Client: The target is the ApaG protein from Cytophagales, or possibly one domain of it: MNTTTTQGVTVTVTTNYLPDYSSPGQEHYVFAYKIDIRNNGEYTVKLLRRHWYIYDANGVTREVEGEGVVGQQPTLEPGDSHQYVSGCNLKSGLGKMRGTYQMERLVDGKEFTVDIPEFTLVVPYRLN

My starting design is a 64-residue minibinder: NNYTPEEEEEIEEAAKKILVYLNEELKIYEEKAKKTGKEAYKEKAKELFGMIIRVQLLMGFKFL

The two are predicted to dock like this:
């Protein structure tokens, strides 16, 4: 579990390796992550975009960027939260993800960047 | 795969809508399971979680 707060917006990430959806012999390792985005600030904010960087230990880096999070652009009043589950695949059993959300403060339209805490994607049996 | 770019975009938008629905349903059943402790709600939440992962697999994990 990794947590980071940026300008009152708290992002918490938990991850799990999914052996039932993975095929190590085919270099296909599937991980789930659950994200909680909580507005601990004083202003209503809207999530506009996300930007992910995915690092695989095989040396490959990927970027995914776009509108919303898994089809949604949640608006969060002070004290509100939004949760979602998604997944990521790697070709090795080791990697990491990091990223950002682009947010908008509704009262004045100011945009700001919220950090997503970096988190490791690892198959448990590689933690010797 | 014989889909046109327009057909691929339509499939991606449909997948996003399905993922929104599944995530909302998952929250509902996770909350019911937490409040009641009933195994049926826990099993439904597991099914919904699996559906989310399978949609992501089918879409090549495009919607991180």
């Amino acid at each position: 579990m990794n947590t980071t707060t940026t300008q009152g917006v708290t992002v918490t990430v938990t991850t799990n390796y999914l052996p039932d959806y993975s095929s190590p012999g085919q270099e296909h390792y599937v991980f789930a992550y659950k994200i909680d985005i909580r507005n601990n600030g004083e202003y209503t904010v809207k999530l506009l975009r996300r930007h992910w960087y995915i690092y695989d230990a095989n040396g490959v880096t990927r970027e995914v960027e776009g509108e919303g999070v898994v089809g949604q652009q949640p608006t969060l009043e002070p004290g509100d939260s939004h949760q979602y589950v998604s997944g990521c695949n790697l070709k090795s059993g080791l990697g990491k993800m990091r990223g950002t959300y682009q947010m908008e403060r509704l009262v004045d339209g100011k945009e700001f960047t919220v950090d997503i805490p970096e988190f490791t994607l690892v198959v448990p049996y590689r933690l010797n | 795969n014989n889909y046109t770019p327009e057909e691929e975009e339509e499939i991606e938008e449909a997948a996003k809508k399905i993922l929104v629905y599944l995530n909302e349903e998952l929250k509902i059943y996770e909350e019911k399971a937490k409040k009641t402790g009933k195994e049926a709600y826990k099993e439904k939440a597991k099914e919904l979680f699996g559906m989310i992962i399978r949609v992501q697999l089918l879409m090549g994990f495009k919607f991180l």

Where do they meet?

Consultant: Mostly on the target's strands. The binder's first helix lies against target Val70, Gly71, Gln72, Tyr84 and Val85, and its second reaches Leu18, Tyr21, Val85 and Ser86. The binder's tail loop meets a largely hydrophobic patch that includes target Trp52, Ile54, Val64 and Cys88, beside Arg50. All structures and binding effects here come from computation, not experiment.

Client: Does the first step, Phe63Glu in the binder's tail, strengthen or weaken the complex?

Consultant: It is predicted to weaken it. Glu63 keeps the backbone hydrogen bond to target Ser86 and adds a salt bridge to target Arg50, but binder Leu64 loses its hydrogen bond and packing with target Trp52. The charge pair may not repay the cost of drawing a carboxylate out of water. The starting design remains the parent sequence, on which the next edit is made.

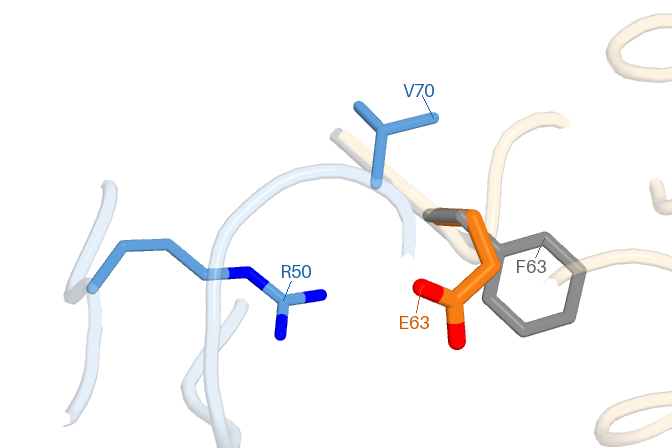
Phe63Glu near target Arg50 and Val70, with the old side chain gray, the new one orange and target residues blue. Throughout, dashed lines are the polar contacts of just the one model drawn; the text goes by what most predictions agree on, which may be fewer bonds.

Client: Is Phe49Leu, in the second helix, neutral for binding?

Consultant: No, it's predicted to be beneficial, and it enters the parent sequence. Phe49 rests against target Leu18, Ala32 and Val85, whereas leucine only grazes them, and binder Ile52 eases away from target Val85. Lighter contact doesn't explain a gain, though the ring may have been crowding the interface.

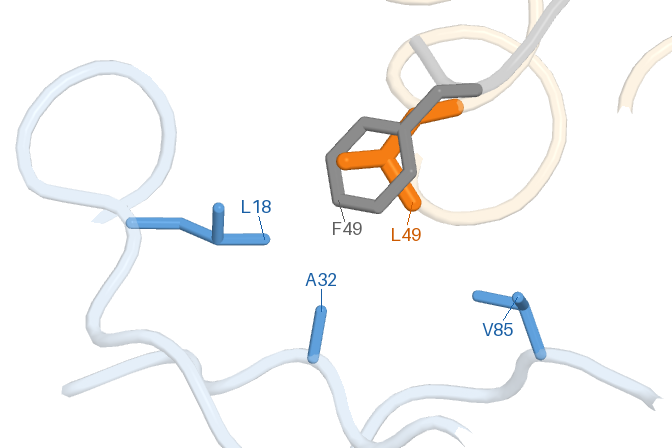
Phe49Leu with target Leu18, Ala32 and Val85.

Client: Is Glu30Asp, in the first helix, harmful or helpful?

Consultant: Neither, by the prediction, so Glu30 stays. The shorter aspartate gives up the salt bridge to target Lys34 and hardly reaches it, suggesting that this pairing contributes little.

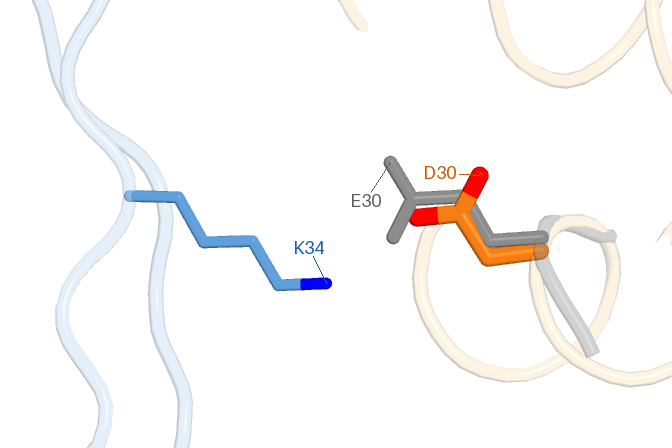
Glu30Asp with target Lys34.

Client: How does Asn23Glu, in the same helix, affect the bound state?

Consultant: The modelled complex is destabilised, and Asn23 stays. Both side chains lie against target Tyr84 and hydrogen-bond to the backbone of target Val85. Glutamate adds packing with target Val70 and Val85, while binder Leu64 slips off target Trp52. A longer, charged group probably sits poorly among those valines.

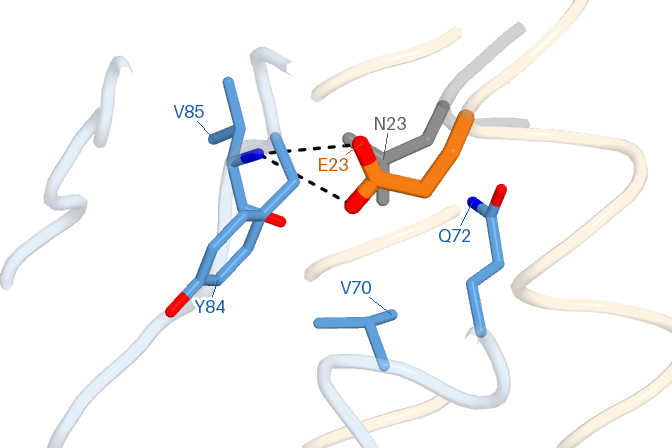
Asn23Glu with target Val70, Gln72, Tyr84 and Val85.

Client: Back in the tail, does Phe63Leu strengthen or weaken the complex?

Consultant: It strengthens it greatly in the prediction, and is carried forward. The backbone bond to target Ser86 goes, as does binder Leu64's bond to target Trp52, and Leu63 merely brushes target Arg50, Val70 and Ser86. These contacts don't account for the gain. Given the glutamate result, I infer that a nonpolar side chain smaller than phenylalanine suits this spot.

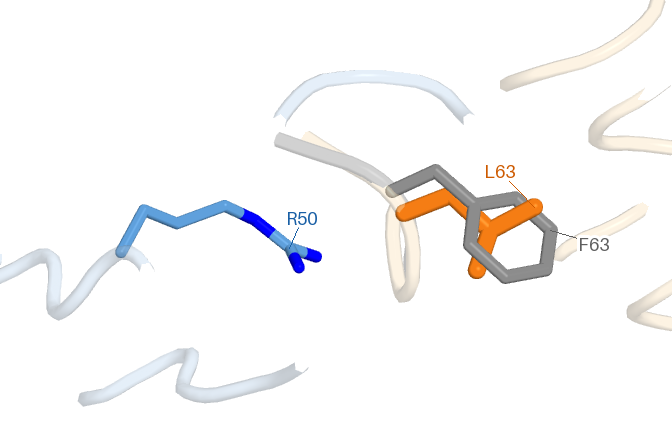
Phe63Leu with target Arg50.

Client: Is Leu64Ala, at the binder's very end, neutral?

Consultant: Yes, about neutral as computed, so Leu64 stays. Alanine keeps the backbone bond to target Arg50 and the packing with target Val64, but no longer packs against target Trp52, Ile54 or Cys88. Binder Lys62 gains a backbone bond to that same arginine, which may compensate.

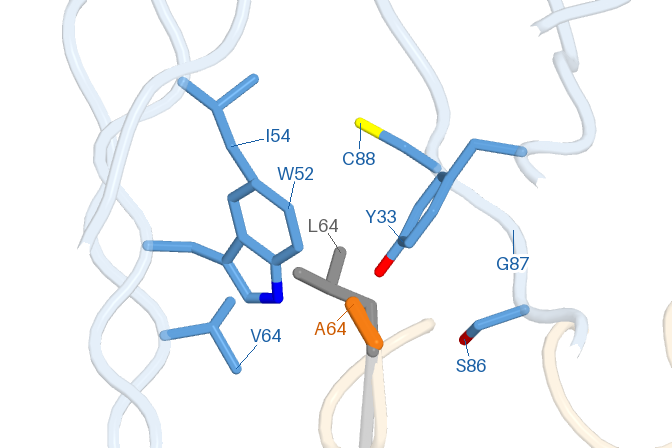
Leu64Ala with target Trp52, Ile54, Val64 and Cys88 among the surrounding residues.

Client: Is Leu64Phe harmful or helpful?

Consultant: Very harmful to predicted binding, and it is dropped. Leucine's hydrophobic packing and its backbone bond to target Arg50 give way to glancing contacts with target Arg50, Val69, Val70 and Ser86. The ring may be too bulky for the space leucine occupies.

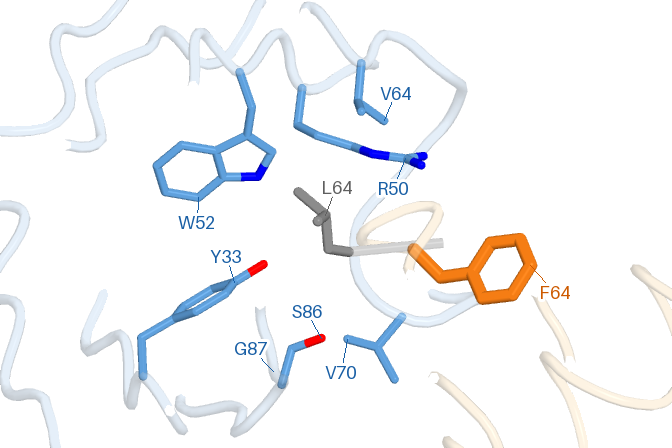
Leu64Phe with target residues including Arg50, Trp52, Val64, Val70 and Ser86.

Client: What does Leu19Phe, in the first helix, do to the bound state?

Consultant: It is predicted to destabilise it, so the parent sequence keeps Leu19. Both residues pack against target Val70, so the contacts offer no explanation. Possibly leucine's branched shape fits that valine better than a flat ring.

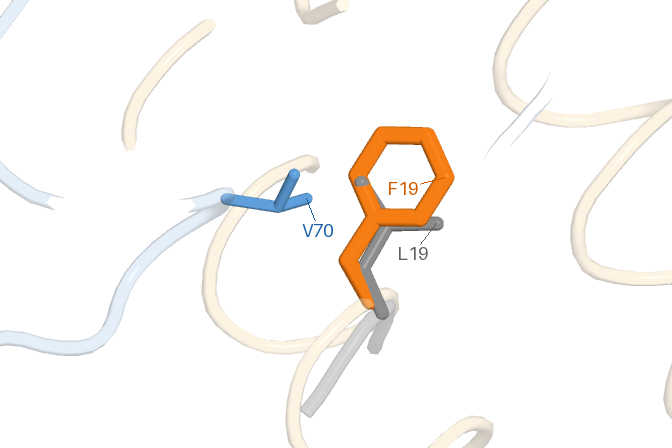
Leu19Phe with target Val70.

Client: Does Gln56Leu, in the second helix, strengthen or weaken the complex?

Consultant: It strengthens the modelled complex and joins the parent sequence. Glutamine's hydrogen bond to target Ser86 is exchanged for packing against target Ser86 and Gly87, and binder Lys62 gains a backbone bond to target Arg50. Glycine leaves the strand exposed, which may offer a good seat for a nonpolar side chain.

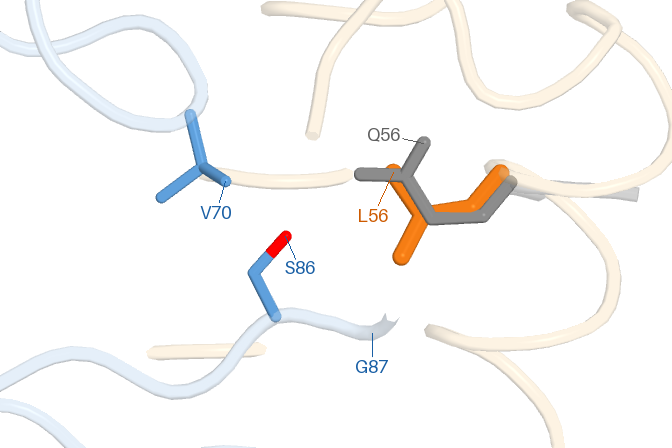
Gln56Leu with target Val70, Ser86 and Gly87.

Client: Is Leu56Glu, at that same position, neutral?

Consultant: No, it's predicted to be detrimental, and Leu56 stays. A hydrogen bond to target Ser86 returns, but leucine's packing disappears, along with binder Lys62's bond to target Arg50. With both glutamine and glutamate behind leucine, covering this strand seems worth more than bonding to the serine.

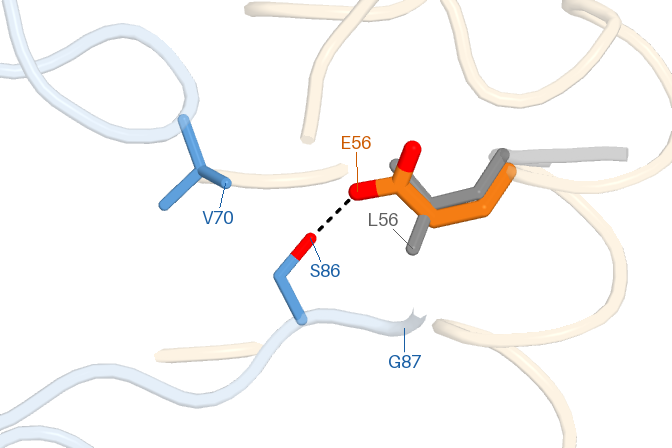
Leu56Glu with target Val70, Ser86 and Gly87.

Client: Is Lys27Ser, in the first helix, harmful or helpful?

Consultant: Neither, as computed, so it isn't kept. Lys27 lies along target Gln83 and hydrogen-bonds to its backbone, while serine has no lasting contact with the target. The lysine's interactions appear dispensable.

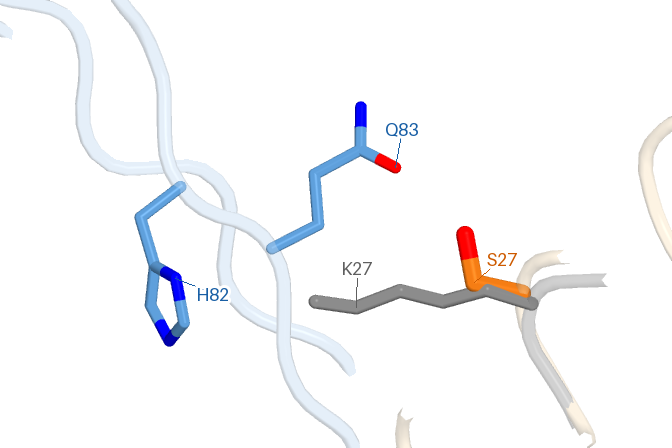
Lys27Ser with target His82 and Gln83.

Client: How would you characterise the impact of Glu24Thr, also in that helix?

Consultant: The predicted bound state is essentially unaltered, and Glu24 stays. Glutamate only skims target Gln72, and threonine finds no consistent partner, so there seems little to lose.

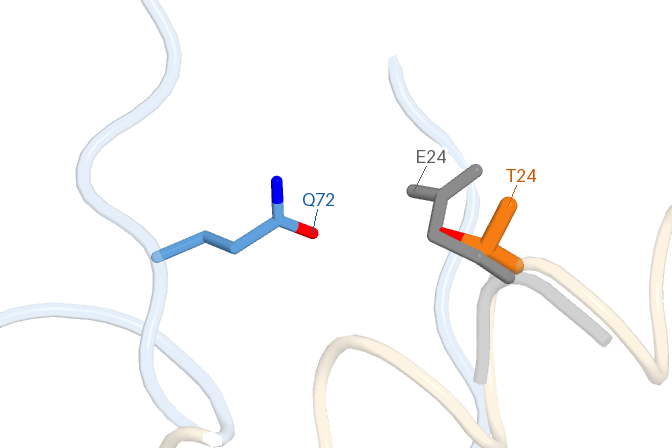
Glu24Thr with target Gln72.

Client: Does Ile52Val, in the second helix, strengthen or weaken the complex?

Consultant: Neither, in the prediction, so Ile52 remains. Both side chains make only faint contact with target Val85, which may be why trimming a carbon goes unnoticed.

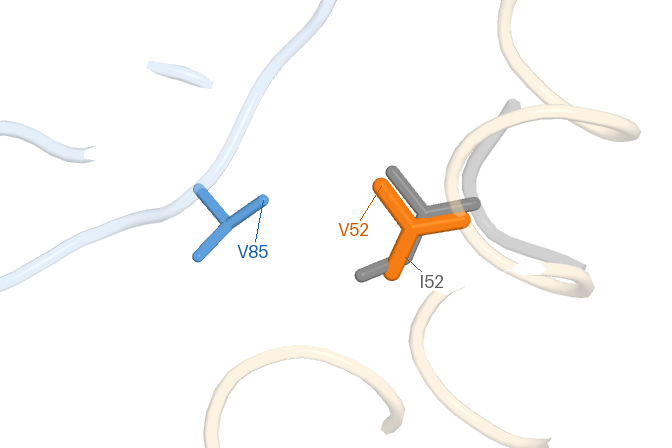
Ile52Val with target Val85.

Client: Is Leu64Phe neutral now that the parent sequence has Leu56?

Consultant: No, it's again strongly detrimental to predicted binding, and is discarded. This time phenylalanine retains the backbone bond to target Arg50 and the packing with target Trp52, Ile54, Val64 and Cys88. It also reaches target Gly87, which binder Leu56 stops packing against. Crowding would fit both phenylalanine results and the tolerance of alanine, though the contacts alone don't explain so large a loss.

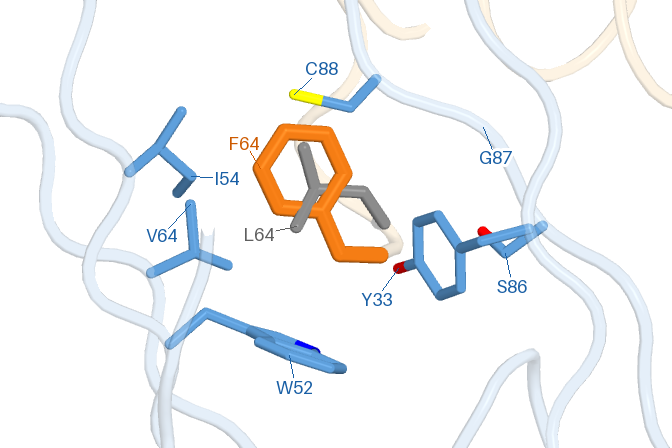
Leu64Phe with target residues including Trp52, Ile54, Val64, Gly87 and Cys88.

Client: Is Lys27Glu harmful or helpful?

Consultant: Neither, according to the prediction, and Lys27 stays. Glutamate loses the bond to the backbone of target Gln83 and only just reaches that residue. As with serine, the position seems undemanding, even with its charge reversed.

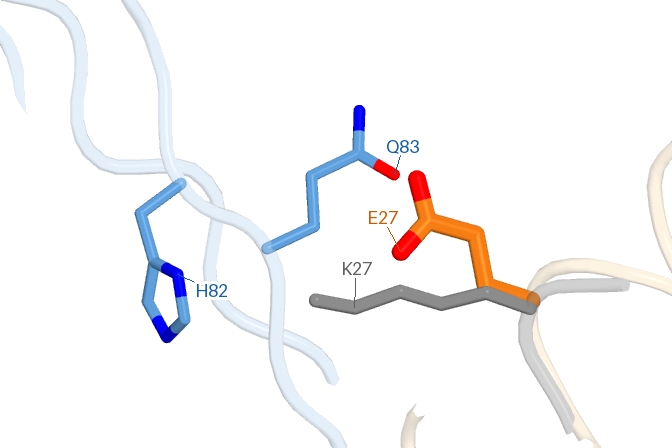
Lys27Glu with target His82 and Gln83.

Client: What is the impact of Glu30Tyr on the bound state?

Consultant: The computed bound state is about the same, so Glu30 stays. The salt bridge to target Lys34 gives way to a light touch on target Val85. Like aspartate, tyrosine suggests that the bridge is optional.

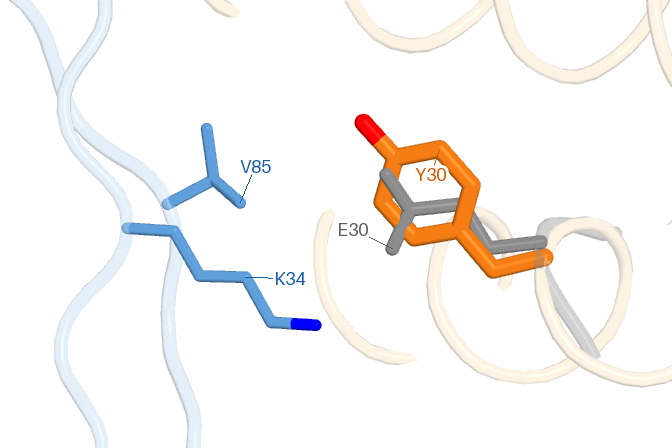
Glu30Tyr with target Lys34 and Val85.

Client: Which design comes out best?

Consultant: The one carrying Phe49Leu, Gln56Leu and Phe63Leu. It is predicted to bind far better than the starting design, with a confidently modelled interface: NNYTPEEEEEIEEAAKKILVYLNEELKIYEEKAKKTGKEAYKEKAKELLGMIIRVLLLMGFKLL

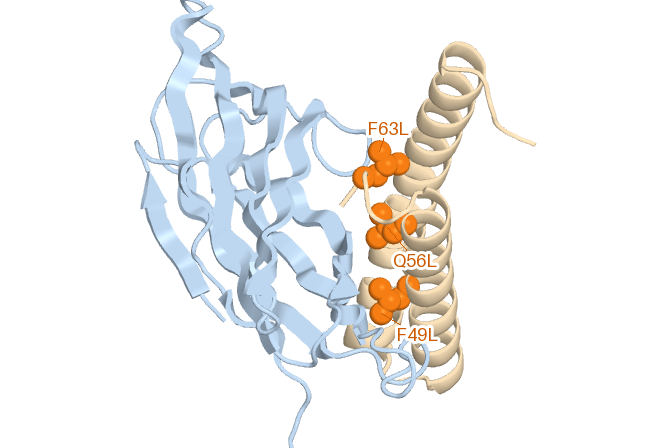
The final complex, with the target pale blue, the binder pale orange and side chains that differ from the start as orange spheres.

Client: So what does this target want from a binder?

Consultant: The predictions favor moderately sized nonpolar side chains. Leucine is preferred at binder position 56, over target Ser86 and Gly87, and at 19, against target Val70. It also beats phenylalanine at 49 and 63, despite little direct contact. At 64, leucine covers the patch around target Trp52, though alanine does about as well. Position 23 favors asparagine over glutamate for bonding to the backbone of target Val85.

Binder Lys16, Val20, Leu26, Ile53 and Phe61 also carry the modelled interface, as does the backbone of Lys62, but their preferences are untested. Positions 24, 27, 30 and 52 tolerate the edits tried.

The predictions argue against glutamate at binder positions 23, 56 and 63, and against phenylalanine at 19, 49, 63 and especially 64. Here, fit appears to matter more than added bulk or another salt bridge.